# Shaping a minibinder against methylmalonyl-CoA epimerase

Target, methylmalonyl-CoA epimerase from Bacteroidota: MRKIEHIGIAVQDIDAAEATYTKLFGKGPYKREVVEDQGVVTSFFKCGPNKIELIAPLGVDSVLHEYFKKHRSGLHHMALAVYDIQAEIDRLVKEGFLPVSQTITQGADNRRIFFFHPKSTEGVLLELCQRID

Starting binder, 88 residues: MSVEVRLEGDDRIVISVRDERGNVVFQVVILIDREAKKIDALFLDISGEGPTWDWEEYDADDEELTLAEVLEAARRYVERFIRRYARR

A model of the two together, with the target as the first chain:
């Protein structure tokens, strides 16, 4: 593994969570983004070279309402940057991790991405990513 | 936009939605666990900056009936995703 690219934290109230994490980091978020088709607002904090993303429901149609019926606020997903995504996939499958799909997907920002099922990682969706450059 | 279905072995079904550039933007992954008599469905939206997901488990005492129900749910999720994505 090369580094943590980002950590996503599901929270129920974005304003309250921003206040908490602003106290934790000593500074506020550097942006918010709304993903309207998912009904999600995301607040972004920097922690050194890593990103922390607070993800909250926005509106009655949010995909996170079903998520919160089964989960409390907490870790939602984690993205790990890797040097060789195929080698890491092969190693993790051998260790018993459940891939979401058996194919590497090309993601945004010129990256190859691969997901492991949250049942393998204690309820946290695991993403591996590798820049194509 | 295209929708593809792959059968991976005898216990995994992957439904993928791709945008016009060929990038996967949404997936439904159905896992059949015959020992536990369970069917899992993972709904993964990767169209934005970060993923969102939902995960449902179904009792599959009648595997054929339960799989039909899960496939119908998957169809509804895919249709809802495509409708929402078209509004972007």
């Amino acid at each position: 593994m090369r580094k943590i690219e980002h950590i996503g934290i599901a929270v129920q109230d974005i304003d309250a969570a921003e206040a908490t994490y602003t106290k934790l980091f000593g500074k506020g978020p550097y942006k918010r983004e709304v993903v309207e088709d998912q009904g999600v607002v995301t607040s972004f904090f920097k922690c050194g070279p890593n990103k922390i993303e607070l993800i909250a429901p926005l509106g009655v149609d949010s995909v996170l309402h079903e998520y919160f019926k089964k989960h409390r606020s907490g870790l939602h997903h984690m993205a790990l940057a890797v040097y060789d995504i195929q080698a890491e996939i092969d190693r993790l499958v051998k260790e018993g991790f459940l891939p979401v799909s058996q194919t590497i997907t090309q993601g945004a920002d010129n990256r190859r991405i691969f997901f492991f099922h949250p049942k393998s990682t204690e309820g946290v969706l695991l993403e591996l990513c590798q820049r194509i450059d | 936009m295209s929708v593809e279905v792959r059968l991976e072995g005898d216990d995994r079904i992957v439904i993928s939605v791709r945008d016009e550039r060929g990038n996967v933007v949404f997936q439904v992954v159905i896992l059949i666990d015959r020992e536990a008599k369970k069917i899992d469905a993972l709904f993964l939206d990767i169209s934005g900056e970060g993923p969102t997901w939902d995960w449902e488990e179904y009792d599959a005492d009648d595997e054929e009936l339960t799989l039909a129900e899960v496939l119908e749910a998957a169809r509804r999720y895919v249709e809802r995703f495509i409708r929402r994505y078209a509004r972007r």

The target site is a patch of beta strands bordered by loops and helices. It mixes hydrophobic residues (Val100, Phe115, Pro118, Leu125) with polar and charged ones (Asp37, Gln38, Lys51, Ser101, His117). Every structure and outcome here is computed, and none is measured.

The starting binder has no reliable placement on the target. Each mutant is built on the best design so far and compared with it, and its changes are dropped unless noted.

## 1. What does D45Q+I46V do?

Result: The mutant ranks about the same. Removing a charge from the binder's fourth strand and shortening the next loop residue leaves its placement uncertain.

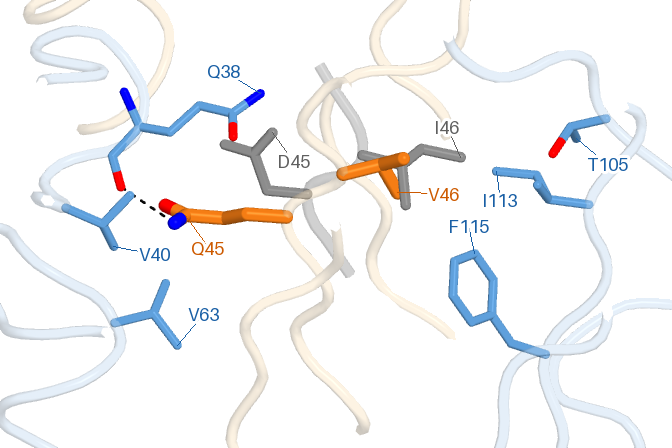
D45Q+I46V near target Gln38 and Phe115, with old side chains gray, new ones orange and target residues blue. Dashes in these pictures mark polar contacts in a single prediction; the text follows the consensus of the predictions, so the two can differ.

## 2. How does L42H+E56S fare?

Result: It ranks worse. These changes, in the binder's fourth and fifth strands, yield no dependable pose, so contacts cannot explain the decline.

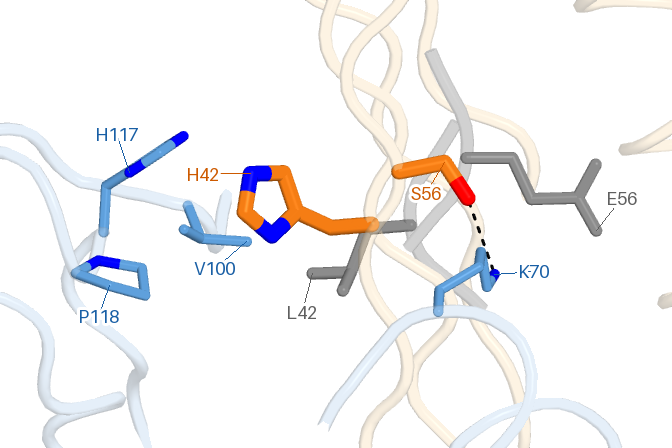
L42H+E56S with target Lys70, Val100 and His117.

## 3. What about E56W?

Result: Predicted binding hardly changes. The binder's new tryptophan lies against target Lys70, but that contact brings no clear benefit.

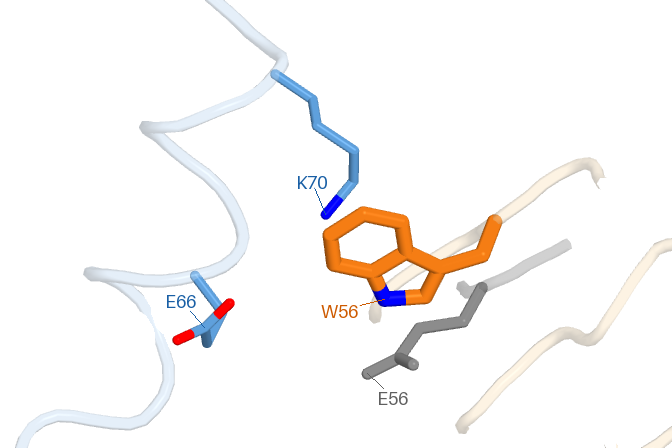
E56W with target Glu66 and Lys70.

## 4. Does R12F+D54E matter?

Result: The ranking stays about level. An aromatic ring in the binder's second strand and a longer acid in its fifth leave the pose unresolved.

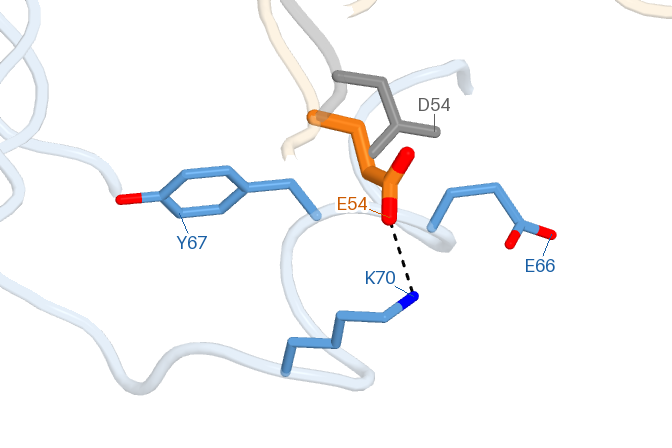
D54E with target Glu66, Tyr67 and Lys70.

## 5. What happens with L42F?

Result: The modelled interaction gets much stronger, and L42F is carried forward. The binder now has a defined pose, with Phe42 in its fourth strand nestled against target Val100, His117, Pro118 and Leu125. A broad, nonpolar ring probably covers this largely hydrophobic patch better than leucine or the smaller, polar histidine.

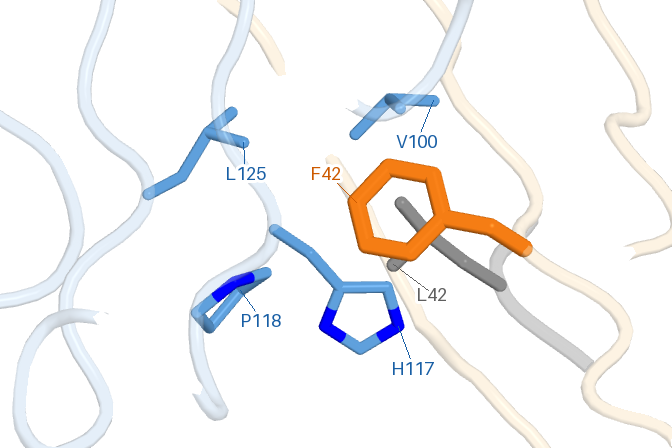
L42F with target Val100, His117, Pro118 and Leu125.

## 6. What does P51V do?

Result: It performs about equally in silico. In this binder loop, proline touches target His77 and Leu125, while valine keeps only His77. Binder Glu49 gains a salt bridge to target Lys51, but binder Ile46 loses target Phe115, so gains and losses may cancel.

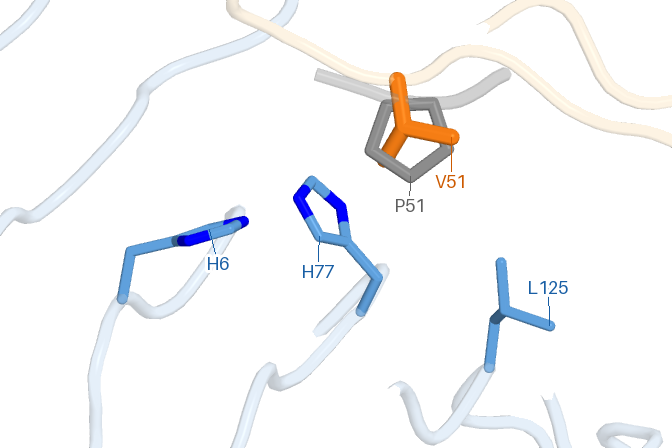
P51V with target His6, His77 and Leu125.

## 7. How about R6M?

Result: The ranking barely moves. Arg6, in the binder's first strand, hydrogen-bonds to target Ser101 and Thr103, whereas methionine makes no lasting contact. Those bonds appear dispensable.

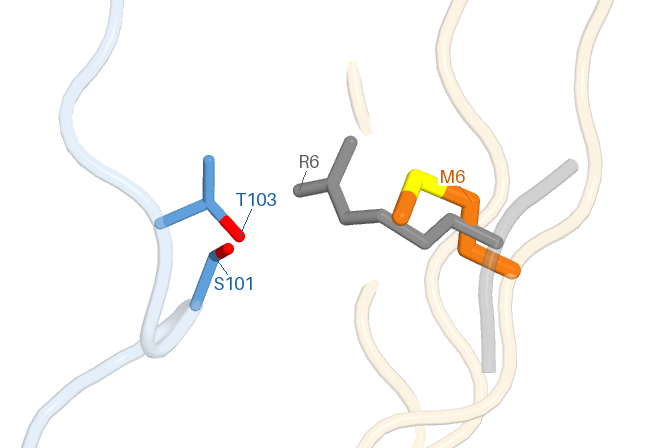
R6M with target Ser101 and Thr103.

## 8. Where does W55E lead?

Result: The change is predicted to weaken binding. Trp55, in the binder's fifth strand, rests against target His117 and Lys119 and makes a backbone hydrogen bond to Lys70. Glutamate only grazes them, and binder Asp40 also loses target His117. In this setting, little seems to replace the lost packing.

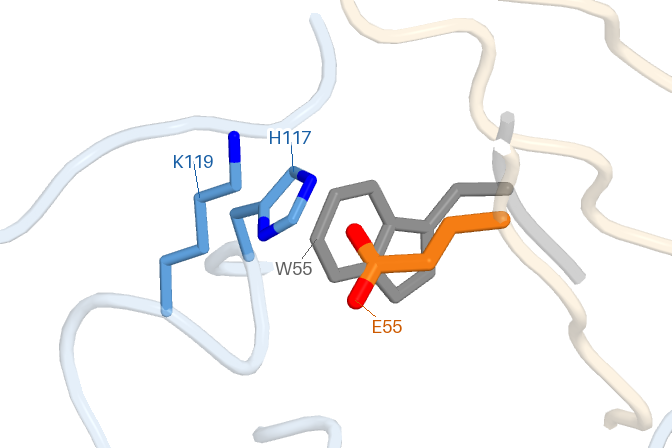
W55E with target His117 and Lys119.

## 9. What comes of V29A+W53Y?

Result: The pair outperforms in silico and is kept. In the binder's third strand, Ala29 still touches target Val100. In the fifth, Tyr53 retains tryptophan's packing with target Tyr67, His76, Pro118 and Leu125 but loses its hydrogen bonds to His76. Binder Val14 now meets target Ser101. Smaller side chains might let the sheet sit closer, though this mutant cannot separate the two changes.

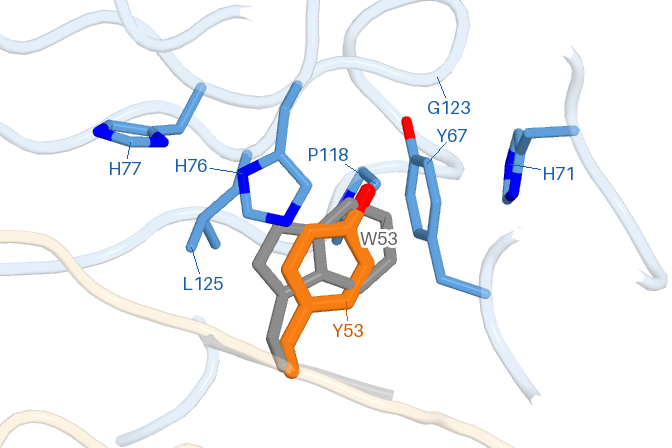
W53Y with target Tyr67, His76, Pro118 and Leu125.

## 10. Does Y85R make a difference?

Result: The modelled interaction is essentially unchanged. Tyr85 in the binder's helix only brushes target Asp37, while arginine forms a salt bridge with it. The cost of shedding water may offset the attraction.

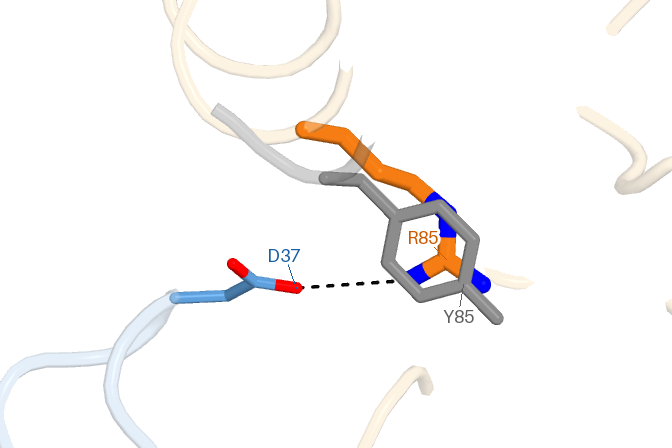
Y85R with target Asp37.

## 11. How does F42S+P51V perform?

Result: It ranks far worse. The pose becomes unreliable, taking with it binder Phe42's hydrophobic contacts and Pro51's contacts with target His77, Phe115 and Leu125. P51V alone was neutral earlier, so the likelier cause is replacing the ring with a small, polar serine.

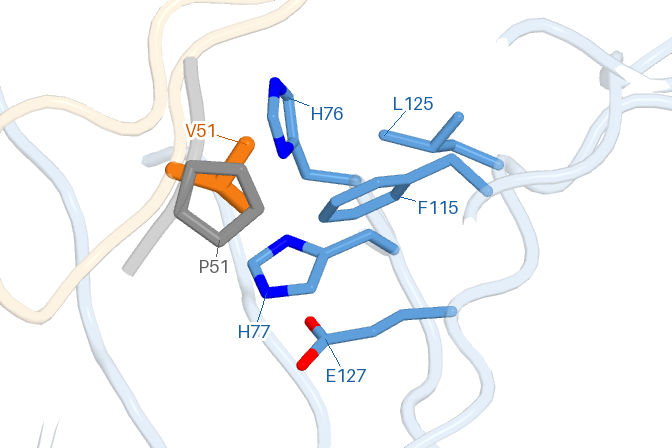
P51V with target His77, Phe115 and Leu125.

## 12. What does Y53W do?

Result: It ranks about the same. Tryptophan restores the hydrogen bonds to target His76 and reaches His71, while binder Pro51 loses target Phe115. Either ring seems to suit this spot, which suggests that V29A supplied much of mutant 9's gain.

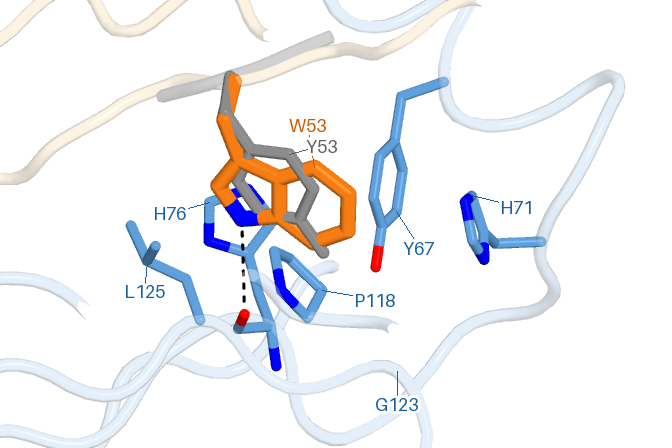
Y53W with target Tyr67, His71 and His76.

## 13. What about L44I+I46E?

Result: Predicted binding weakens sharply. Binder Leu44 and Ile46, in the fourth strand and following loop, both lean on target Phe115, and the mutant has no trustworthy pose. A charge beside that ring is plausibly costly, but isoleucine's different branching could also be responsible.

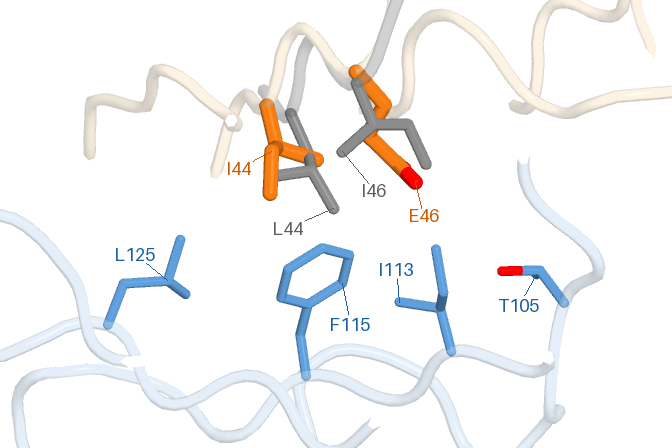
L44I+I46E with target Ile113, Phe115 and Leu125.

## 14. What happens with R6H+A29R?

Result: The mutant underperforms in silico. Binder position 6 goes from skimming target Thr103 to touching Gln102, and Arg29 keeps target Val100 while adding a hydrogen bond to the Pro99 backbone. Binder Glu8 loses its bonds to target Ser101 and the Gln102 backbone, though it gains another to Gln102. The long arginine may displace this edge, but its effect is not isolated.

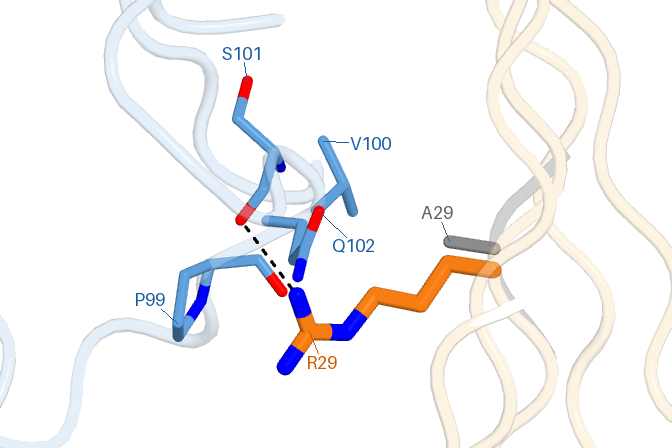
A29R with target Pro99, Val100, Ser101 and Gln102.

## 15. How does N23Q+L44V fare?

Result: The modelled interaction gets far weaker. Binder loop residue 23 stays at the fringe of target Gln106, Gly107 and Ala108, and Val44 still touches target Phe115, so contacts do not explain the drop. As in mutant 13, a beta-branched residue replaces Leu44, hinting that leucine's shape matters.

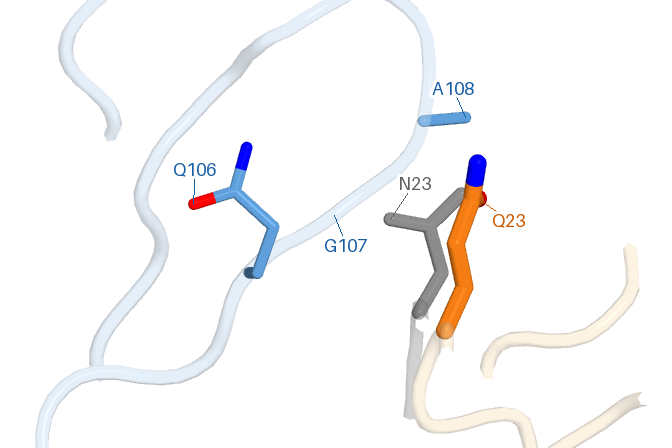
N23Q with target Gln106, Gly107 and Ala108.

## 16. What does V14E+E56A do?

Result: It ranks worse. Glu14, in the binder's second strand, adds hydrogen bonds to target Ser101 and the Gln102 backbone, but binder Glu8 loses those same partners. The two acids may compete. Ala56 also gives up a salt bridge to target Lys70, so the cause is uncertain.

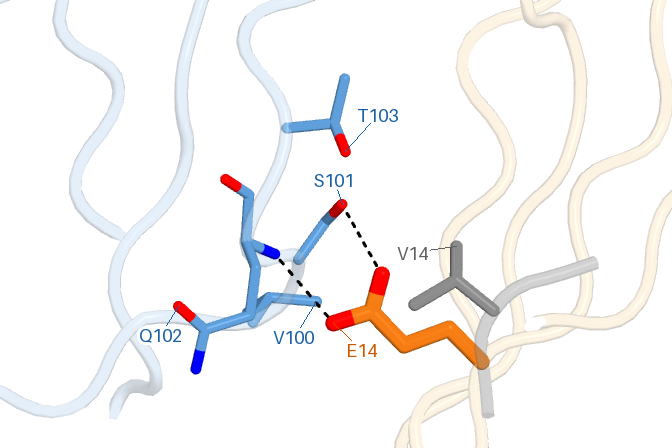
V14E with target Val100, Ser101 and Gln102.

## 17. Where does G48R+T52S lead?

Result: The pair is predicted to weaken binding. Binder Arg48 reaches target Val35, which glycine hardly touched. Ser52 loses threonine's hydrogen bond to target Gln38 and its packing with Gln38 and Val63. Either the missing methyl group or the loss of a flexible loop glycine could be the cost.

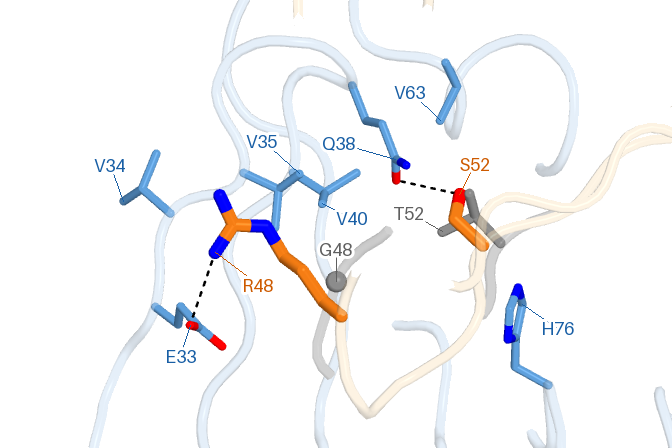
G48R+T52S with target Val35, Gln38 and Val63.

## 18. What comes of P51V+W55E?

Result: This mutant ranks better, and both changes are kept. Binder Val51 retains target His77 but lets go of Phe115 and Leu125. Glu55 trades tryptophan's packing against target His117 for a hydrogen bond to it, and binder Arg21 and Asn23 gain hydrogen bonds to target Gln106.

Separately, before V29A+W53Y, these changes were neutral and unfavorable, respectively. Their effect apparently depends on each other or on that background.

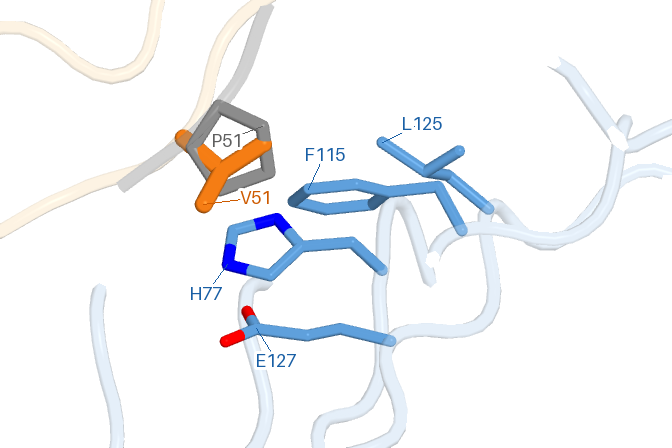
P51V with target His77, Phe115 and Leu125.

## 19. How does F26L+E56K perform?

Result: The modelled interaction gets stronger, and the pair is kept. Binder Phe26, in the third strand, only skimmed target Gln38, and neither new side chain holds a steady target contact. The benefit is probably indirect: binder Glu49 now touches target Tyr30, while in the binder's helix Tyr77 hydrogen-bonds to target Gln38 and Arg84 forms a salt bridge with target Asp37.

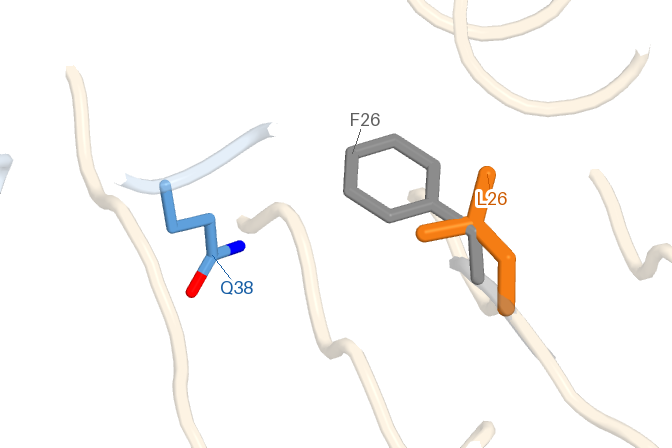
F26L with target Gln38.

## The best design

Mutant 19 is the best overall, with F26L+V29A+L42F+P51V+W53Y+W55E+E56K. It ranks far better than the start, and its interface is predicted with confidence.

Final binder: MSVEVRLEGDDRIVISVRDERGNVVLQVAILIDREAKKIDAFFLDISGEGVTYDEKEYDADDEELTLAEVLEAARRYVERFIRRYARR

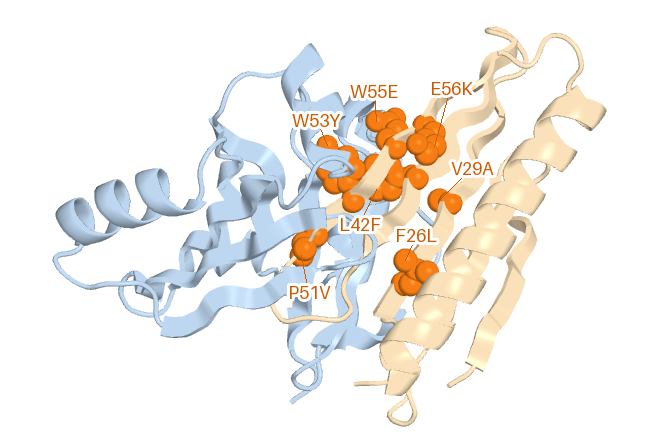
The final complex, with the target pale blue, the binder pale orange and side chains that differ from the start as orange spheres.

## What does this target want?

The predictions favor a hydrophobic center carried by the binder's fourth and fifth strands. Phenylalanine at 42, against target Val100, His117, Pro118 and Leu125, has the clearest support. Beside it they favor tyrosine or tryptophan at 53, with Leu44 and Ile46 against target Phe115 and a small residue at 29 facing target Val100.

Polar contacts surround that center in the final model. Binder Glu8 bonds to target Ser101 and Thr103, Asn23 to target Gln106, and Thr52 and Tyr77 to target Gln38. Binder Asp40 and Glu55 bond to target His117, with Glu55 favored only in the later design alongside Val51. Salt bridges link binder Glu49 to target Lys31 and Lys51, and binder Arg84 to target Asp37.

The predictions argue against polar residues at binder position 42, beta-branched ones at 44, charges at 14, 29 or 46, and G48R+T52S, although all these warnings come from paired changes. An added hydrogen bond or salt bridge is not enough by itself to improve predicted binding, so judge each change by what happens across the whole interface.